The starting design is a 93-residue helical minibinder that lays its fifth helix across the strands and neighbouring loops of its target, an iron chaperone from the Terrabacteria group. None of these binders has been made or assayed, so every structure and binding effect is a computed prediction.

Target sequence: MAFYSEFLDQLDNQEHRMVLEKVLDWVSETYPQLGGKIAWKQPMFTDHGTFIIGFSVAKNNFAFTPESVTISKFETQIEKTGYTHTPNIVRVPFDAKIDYELIGKMIEFNIEDKKDYSNFFRK

Starting binder: SKLEELREILKELFEIANEYDIQEVAALVSFEDVESLKALASVFRSPSARKALKNLAEAIYEFKKSPDDNVIFEIQLLSKKLIDQVEEELREQ

Here is the predicted structure of the unmutated complex.
Amino acid sequence: MAFYSEFLDQLDNQEHRMVLEKVLDWVSETYPQLGGKIAWKQPMFTDHGTFIIGFSVAKNNFAFTPESVTISKFETQIEKTGYTHTPNIVRVPFDAKIDYELIGKMIEFNIEDKKDYSNFFRK
Amino acid sequence: SKLEELREILKELFEIANEYDIQEVAALVSFEDVESLKALASVFRSPSARKALKNLAEAIYEFKKSPDDNVIFEIQLLSKKLIDQVEEELREQ
Repeated sequence: MAFYSEFLDQLDNQEHRMVLEKVLDWVSETYPQLGGKIAWKQPMFTDHGTFIIGFSVAKNNFAFTPESVTISKFETQIEKTGYTHTPNIVRVPFDAKIDYELIGKMIEFNIEDKKDYSNFFRK
Repeated sequence: SKLEELREILKELFEIANEYDIQEVAALVSFEDVESLKALASVFRSPSARKALKNLAEAIYEFKKSPDDNVIFEIQLLSKKLIDQVEEELREQ
């Protein structure tokens, strides 16, 4: 049973649940080395105890954060998708095309950039 | 100390973002919290912590204008990151 199954059960809209489940399953299957946990009610993927990417949900979109350094690094690519973002989160409408390549690049950047980190978040 | 004052503000924000629904969070956070965080930003020695604190203040400002669950997530993560940074800088005193 996936560590995020109870998080997904909170979604009332079944189409939105299926979209987000596909995204979370994709991350888990593509990067099986990542750990997973619910922290502060949100699903988070980790590597050797450091935060890699976390997810949240709102009415019409889900959001993810790979930390602000990574959003800044990929800002141009994020904007090309049409997703909105703040310095700390990217919002993906449930009816948008999911850019798995971009999400994957952010995850891969964090895995490599944080390989020697011991703290949960970047300093 | 200013760092201890900041730690208590950040712990409160983290607790609010974790324990309450969107309507309750909107009632409990304020533009005064934004001003308090801005006033305390310089206490961090770390430039990245100062930037993260400014991002937290902006997230609260935007949340007060337009409440949104994804911004609650942002507040959770930034508050936790900044609590950890405050505790590290307190150990260095």

Along helix 5, binder N70 hydrogen-bonds to target S56 and N61, binder F73 lies on the strands, and binder E74 reaches target T86, N88 and I89. Just before the helix, binder D68 forms a salt bridge with target R91. Binder F14, N18, L77 and K80 gather around target W40, while binder S48, K81 and E88 meet the target's C-terminal tail. Each step makes one or more swaps in the parent sequence, the best design so far, and is judged against it.

## Step 1: F73T

F73T is predicted to hurt binding severely. In the parent, the binder's phenyl ring covers target Q42, G54, F55, S56, T65 and I89. Threonine is too short to span this patch, and the variant finds no reliable placement on the target. The swap is discarded.

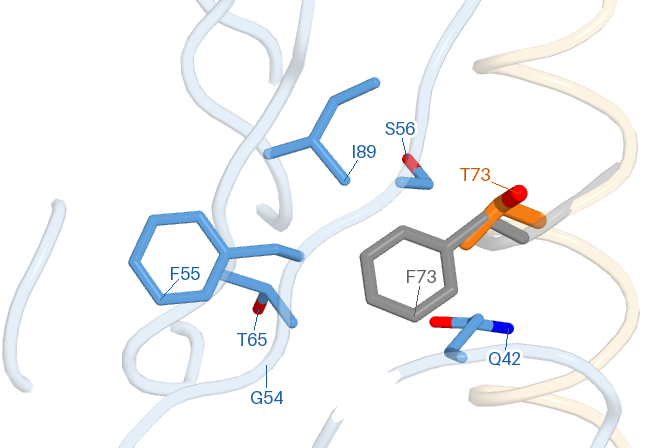
F73T is shown with target Q42, G54, F55, S56, T65 and I89, with the old side chain gray, the new one orange and the target's residues blue. Throughout, dashed lines are the polar contacts of just the one model drawn; some don't hold up in repeat predictions, and the text doesn't count them.

## Step 2: N70T+K80L

After N70T+K80L, the binder is expected to lose much of the parent's affinity. Binder T70 touches target V57, A58 and A63 but lacks asparagine's hydrogen bonds to S56 and N61. Binder L80 keeps target W40 and loses F121, while binder Q76 and L77 also lose hold of W40. Either swap could be responsible, and neither is kept.

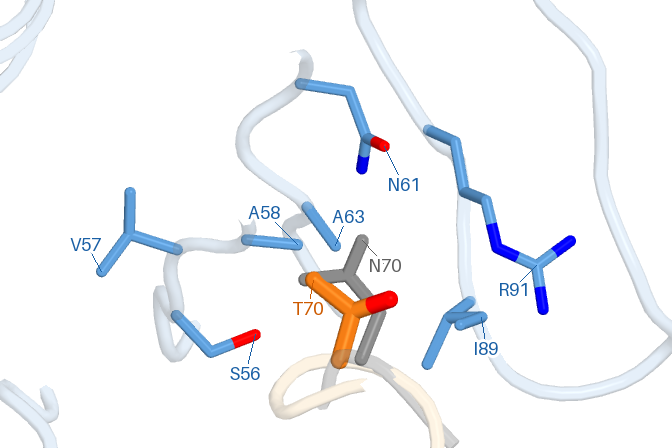
N70T is shown with target S56, V57, A58, N61, A63, I89 and R91.

## Step 3: V71S

The V71S variant outperforms the parent in predicted binding. On helix 5, valine only grazes target R91, whereas serine hydrogen-bonds to it; a small hydroxyl plausibly suits the charged guanidinium better than a methyl group does. Binder N70 also gains hydrogen bonds to the backbone of target V57 and N61, although binder K80 loses target F121. V71S joins the parent sequence.

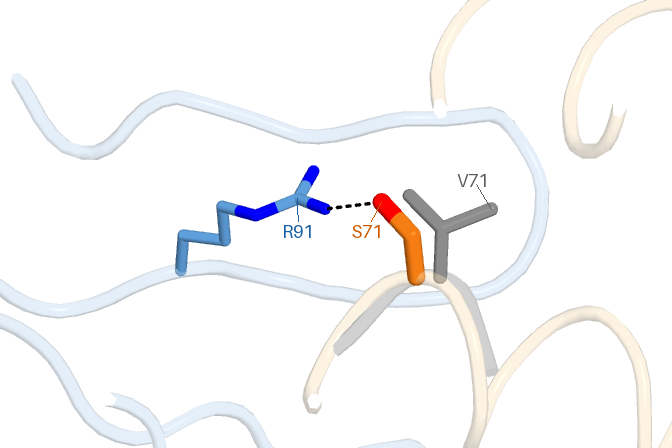
V71S is shown with target R91.

## Step 4: F73Q

For modelled binding, F73Q is very harmful. Binder Q73 touches target Q42 and hydrogen-bonds to S56, but leaves G54, F55, T65 and I89. New hydrogen bonds elsewhere, including binder Q76 to target Q42, apparently cannot make up for the surface the ring buried. Phenylalanine stays.

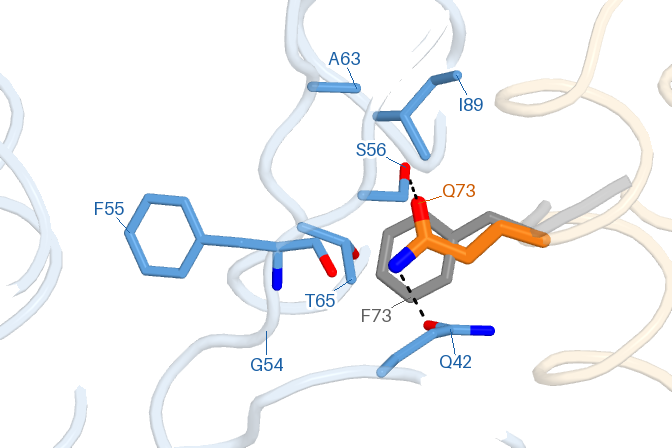
F73Q is shown with target Q42, G54, F55, S56, A63, T65 and I89.

## Step 5: F73L

When F73L is introduced, predicted binding declines steeply. Leucine preserves the nonpolar character of this binder position, yet the complex cannot be modelled with any certainty. Hydrophobicity alone seems insufficient: the target's strands probably call for the breadth and flatness of a ring. The parent is unchanged.

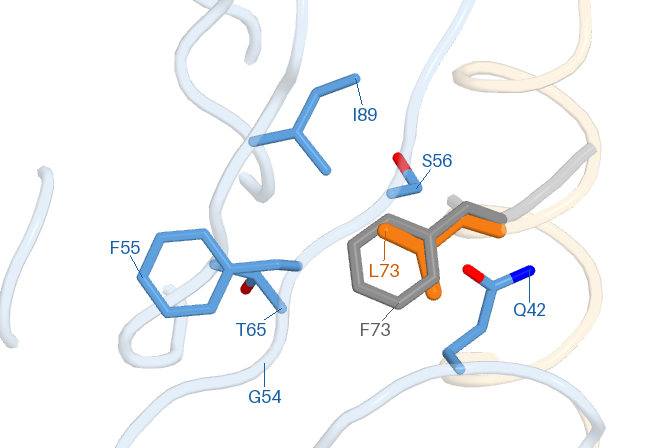
F73L is shown with target Q42, G54, F55, S56, T65 and I89.

## Step 6: L77I

L77I helps binding in the prediction. Leucine, one helical turn past binder F73, rests against target W40 and T65; isoleucine keeps W40 and exchanges T65 for F121. Binder K80 regains target F121 as well. Moving the branch closer to the backbone may give a better fit beside these aromatic residues. L77I is carried forward.

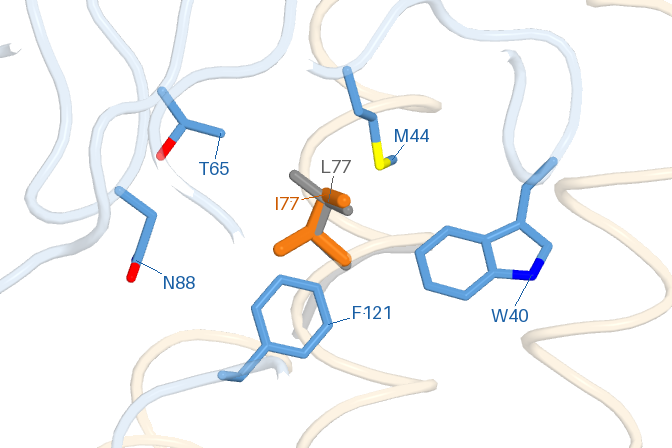
L77I is shown with target W40, M44, T65, N88 and F121.

## Step 7: I77V

After I77V, the binder's expected affinity is about level with the parent's. The shorter valine loses target W40 but holds F121, which binder K81 now touches too. Branching at the β-carbon and contact with target F121, shared by valine and isoleucine, may matter more than reach. With no clear gain, isoleucine remains.

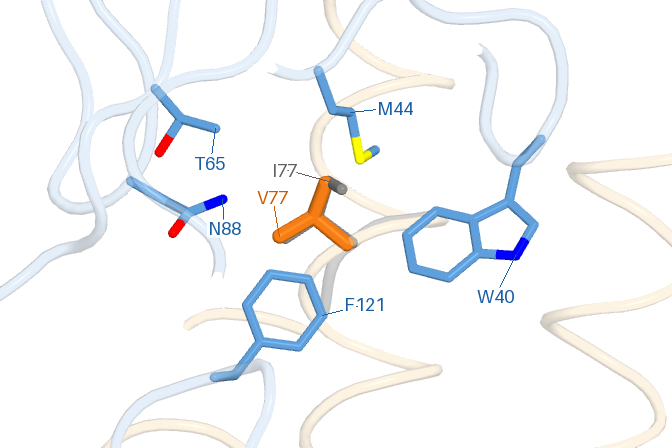
I77V is shown with target W40, M44, T65, N88 and F121.

## Step 8: N18T+E58D

The N18T+E58D variant is predicted to bind better than the parent. On helix 1, binder N18 by now offers only a backbone hydrogen bond to target K41; threonine keeps it and adds contact with W40. Binder E19 gains a salt bridge to target K41, and binder K81 meets target F121. Binder position 58, on helix 4, has no lasting target contact before or after. The visible changes centre on threonine, but neither swap is tested alone, and both enter the parent sequence.

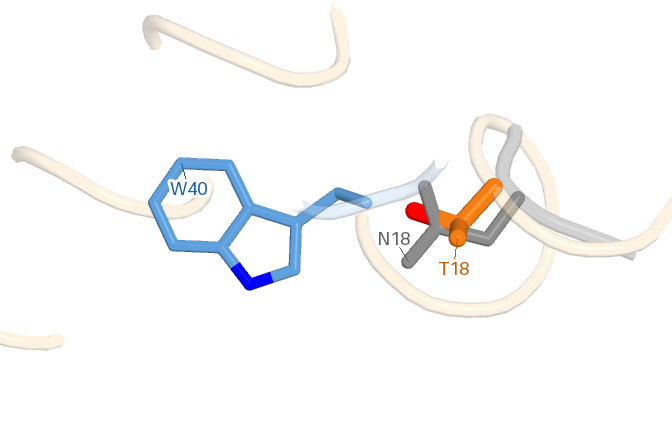
N18T is shown with target W40.

## Step 9: D69N+I72P

D69N+I72P is strongly detrimental to predicted binding. Binder residue 69 leaves target A58 for hydrogen bonds with N60 and N61, and binder D68 turns to target K59 and N60, losing its salt bridge to R91. The bond from binder N70 to target S56 also goes. Binder position 72 makes no steady target contact in either form, but proline lacks a backbone NH and could distort the start of helix 5. The pair is dropped.

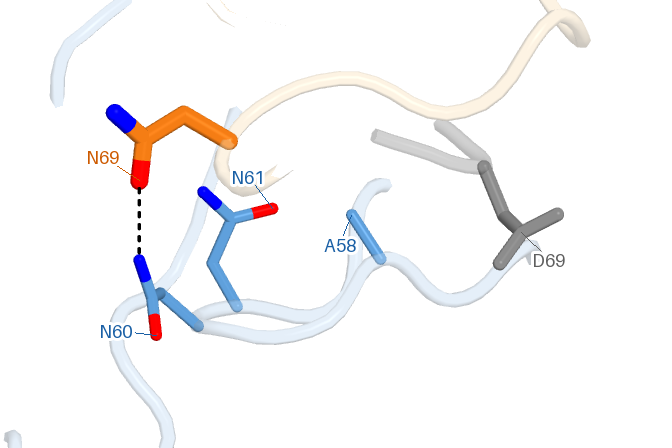
D69N is shown with target A58, N60 and N61, with the old binder laid onto the new pose.

## Step 10: N55D+D68E

With N55D+D68E, computed binding declines. On helix 4, binder D55 stays against target P87 and adds a hydrogen bond to N88. Binder E68, however, gives up target R91 and pairs its backbone with that of K59. Distant links to target K41 and K123 disappear, suggesting that the binder settles differently despite keeping its charge at 68. Neither swap is retained.

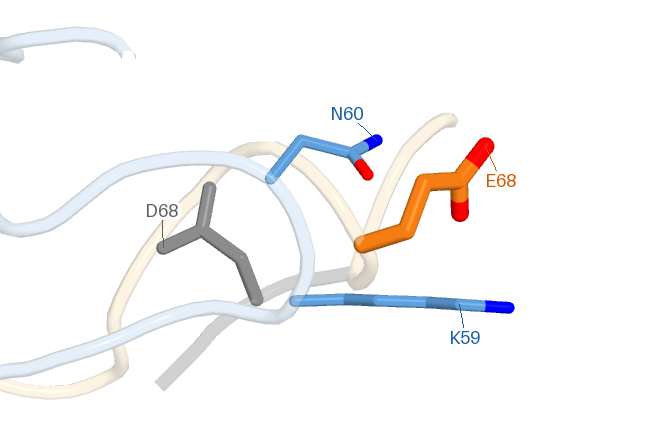
D68E is shown with target K59 and N60, with the old binder laid onto the new pose.

## Step 11: F73Q+E74S

F73Q+E74S greatly weakens predicted binding. Binder Q73 bonds to target Q42 and S56 but abandons the rest of the ring's patch. Binder S74 merely brushes target N88 and I89, where glutamate lay along both and hydrogen-bonded to T86. Since F73Q alone was already very costly, serine's share is unknown. The parent stands.

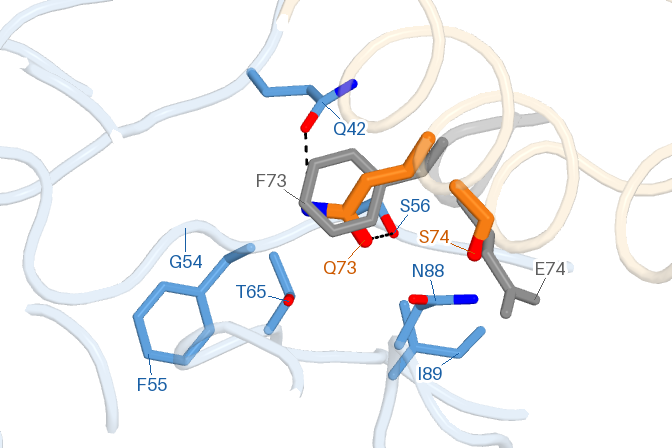
F73Q+E74S is shown with target Q42, G54, F55, S56, T65, N88 and I89.

## Step 12: F73L

After F73L, now made in the updated parent, the binder is expected to show a large loss in affinity. This time it docks, but leucine reaches only target Q42 and S56. Binder N70 also loses its bonds to the backbone of target V57 and N61, so the ring may help seat its neighbours. The swap is again set aside.

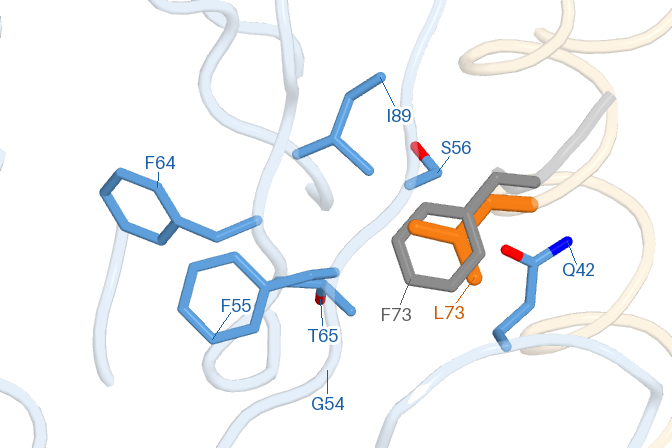
F73L is shown with target Q42, G54, F55, S56, F64, T65 and I89.

## Step 13: D68S+N70M

The D68S+N70M variant falls far short of the parent in modelled binding. Binder S68 has no stable partner in place of target R91. Binder M70 spreads over target A58, N61, F62, A63 and R91, but cannot reproduce the amide's hydrogen bonds, and binder S71 loses its bond to R91. Added nonpolar contact seems a poor exchange for this polar network, though the swaps cannot be weighed separately. Both are discarded.

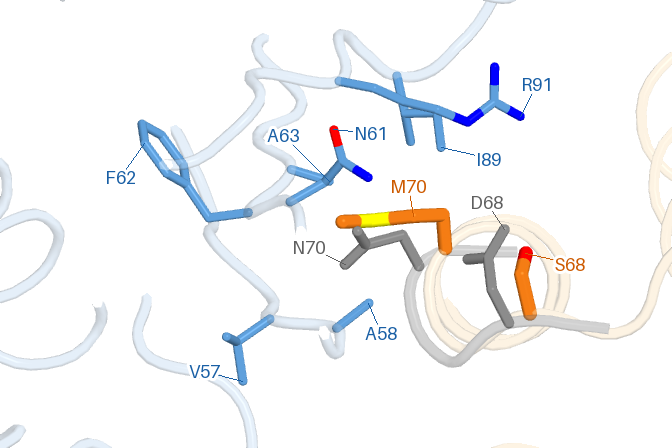
D68S+N70M is shown with target V57, A58, N61, F62, A63, I89 and R91.

## Step 14: D69N

For predicted binding, D69N is essentially inconsequential. Asparagine sits against target A58 just as aspartate does, so the binder's charge here appears dispensable. This points to proline, alone or in combination, as the source of the loss in step 9. The parent keeps D69.

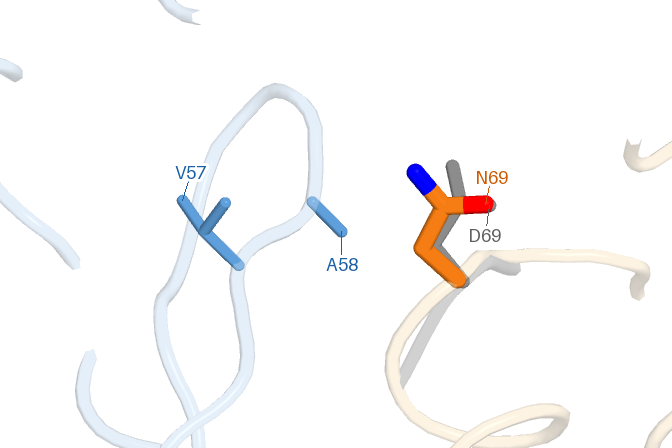
D69N is shown with target V57 and A58.

## Step 15: D68E+D69N

When D68E+D69N is introduced, expected binding drops sharply. The binder shifts on the target: its E68 leaves target R91 for backbone bonds with K59 and N60, and its N69 moves from target A58 to N60 and N61. Links to target K41 and K123 break, as in step 10. Because D69N alone is tolerated, glutamate's extra methylene is the likely trigger. The pair is not adopted.

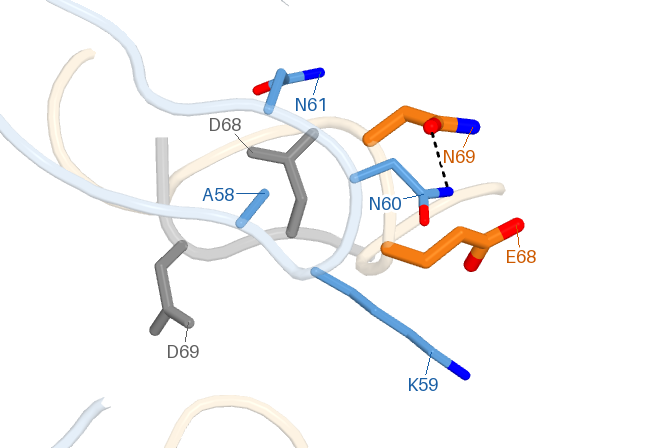
D68E+D69N is shown with target A58, K59, N60 and N61, with the old binder laid onto the new pose.

## Step 16: E19Q+F73Q

E19Q+F73Q substantially hurts binding in the model. Without its charge, binder residue 19 loses the salt bridge and only skims target K41. Binder Q73 hydrogen-bonds to target Q42, S56 and the F55 backbone, yet leaves G54, T65 and I89. Losing the ring could explain the result by itself, so the salt bridge's value remains uncertain. Neither swap is kept.

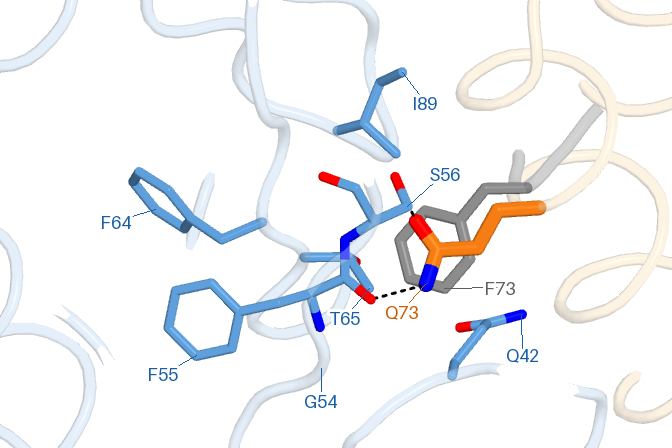
F73Q is shown with target Q42, G54, F55, S56, F64, T65 and I89.

## Step 17: N55D+D69N

After N55D+D69N, predicted affinity roughly matches the parent's. Binder D55 keeps target P87 and adds a hydrogen bond to N88, with no evident benefit, while binder N69 stays on target A58. Tolerance of N55D here further implicates D68E in step 10. The parent is left as it is.

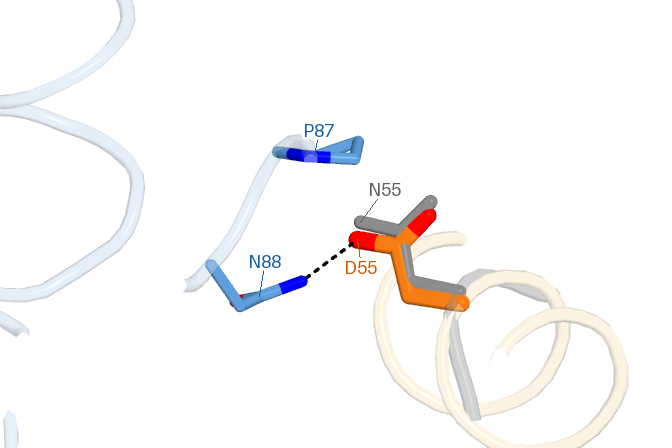
N55D is shown with target P87 and N88.

## Step 18: K81M

The K81M variant parallels the parent in computed binding. Methionine preserves the contact with target F121 but loses lysine's hydrogen bond to the backbone of target R122. That bond, to a probably mobile tail, seems to contribute little. Lysine is retained.

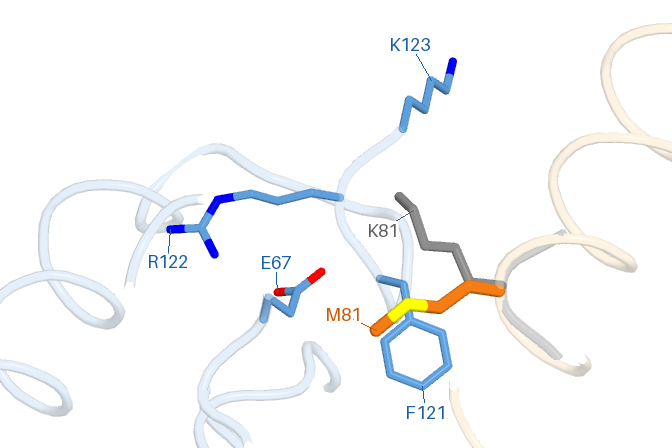
K81M is shown with target E67, F121, R122 and K123.

## Step 19: E74Y+I77V

E74Y+I77V is predicted to be highly damaging to binding. No dependable complex emerges, so new contacts cannot be described. As I77V was tolerated earlier, suspicion falls on the binder's tyrosine, which may be too bulky for the place glutamate fills beside target T86, N88 and I89. Both swaps are dropped.

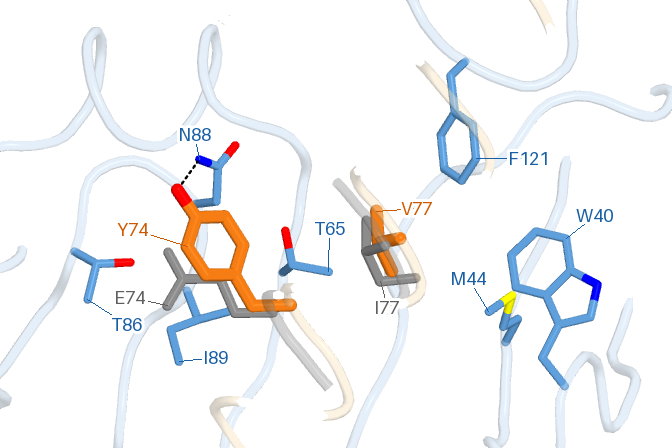
E74Y+I77V is shown with target W40, M44, T65, T86, N88, I89 and F121.

## The final design and the target's preferences

The best design is the one reached in step 8, carrying N18T+E58D+V71S+L77I. It is predicted to bind far better than the starting design, and its interface is modelled with confidence.

Final binder: SKLEELREILKELFEIATEYDIQEVAALVSFEDVESLKALASVFRSPSARKALKNLADAIYEFKKSPDDNSIFEIQILSKKLIDQVEEELREQ

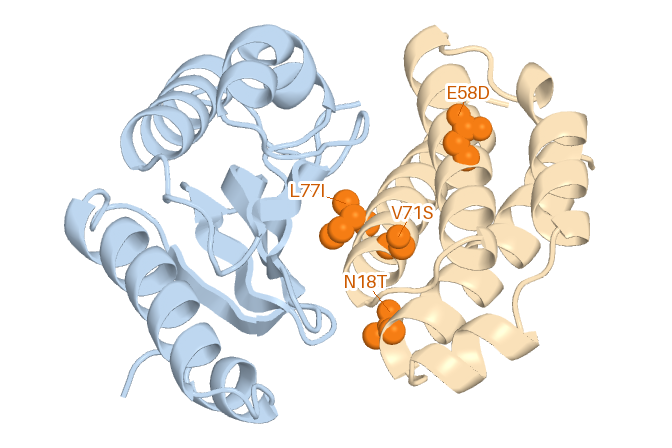
The whole final complex is shown with the target pale blue, the binder pale orange and the side chains that differ from the start as orange spheres.

The predictions favor, above all, phenylalanine at binder position 73, covering the target's strands from Q42 and G54 across to T65 and I89. Threonine, glutamine and leucine all do far worse; other aromatics are untested.

At the start of helix 5, they favor short polar side chains: binder D68 and S71 facing target R91, and binder N70 bonding to target S56, V57 and N61. Binder E74 appears to suit the edge formed by target T86, N88 and I89. The support for D68, N70 and E74 comes from paired swaps and is less direct.

Near the target's aromatic residues, they favor β-branched side chains: isoleucine or valine at binder 77 against target F121 and, more tentatively, threonine at binder 18 against target W40. Binder positions 55, 69 and 81 tolerate the swaps D69N, N55D+D69N and K81M with little predicted effect.

The changes to avoid are removing the ring at binder 73 and, by inference, lengthening D68, replacing the amide at 70, or placing proline at 72 or tyrosine at 74. In these models, extra hydrogen bonds do not compensate for uncovering the strands or unseating helix 5.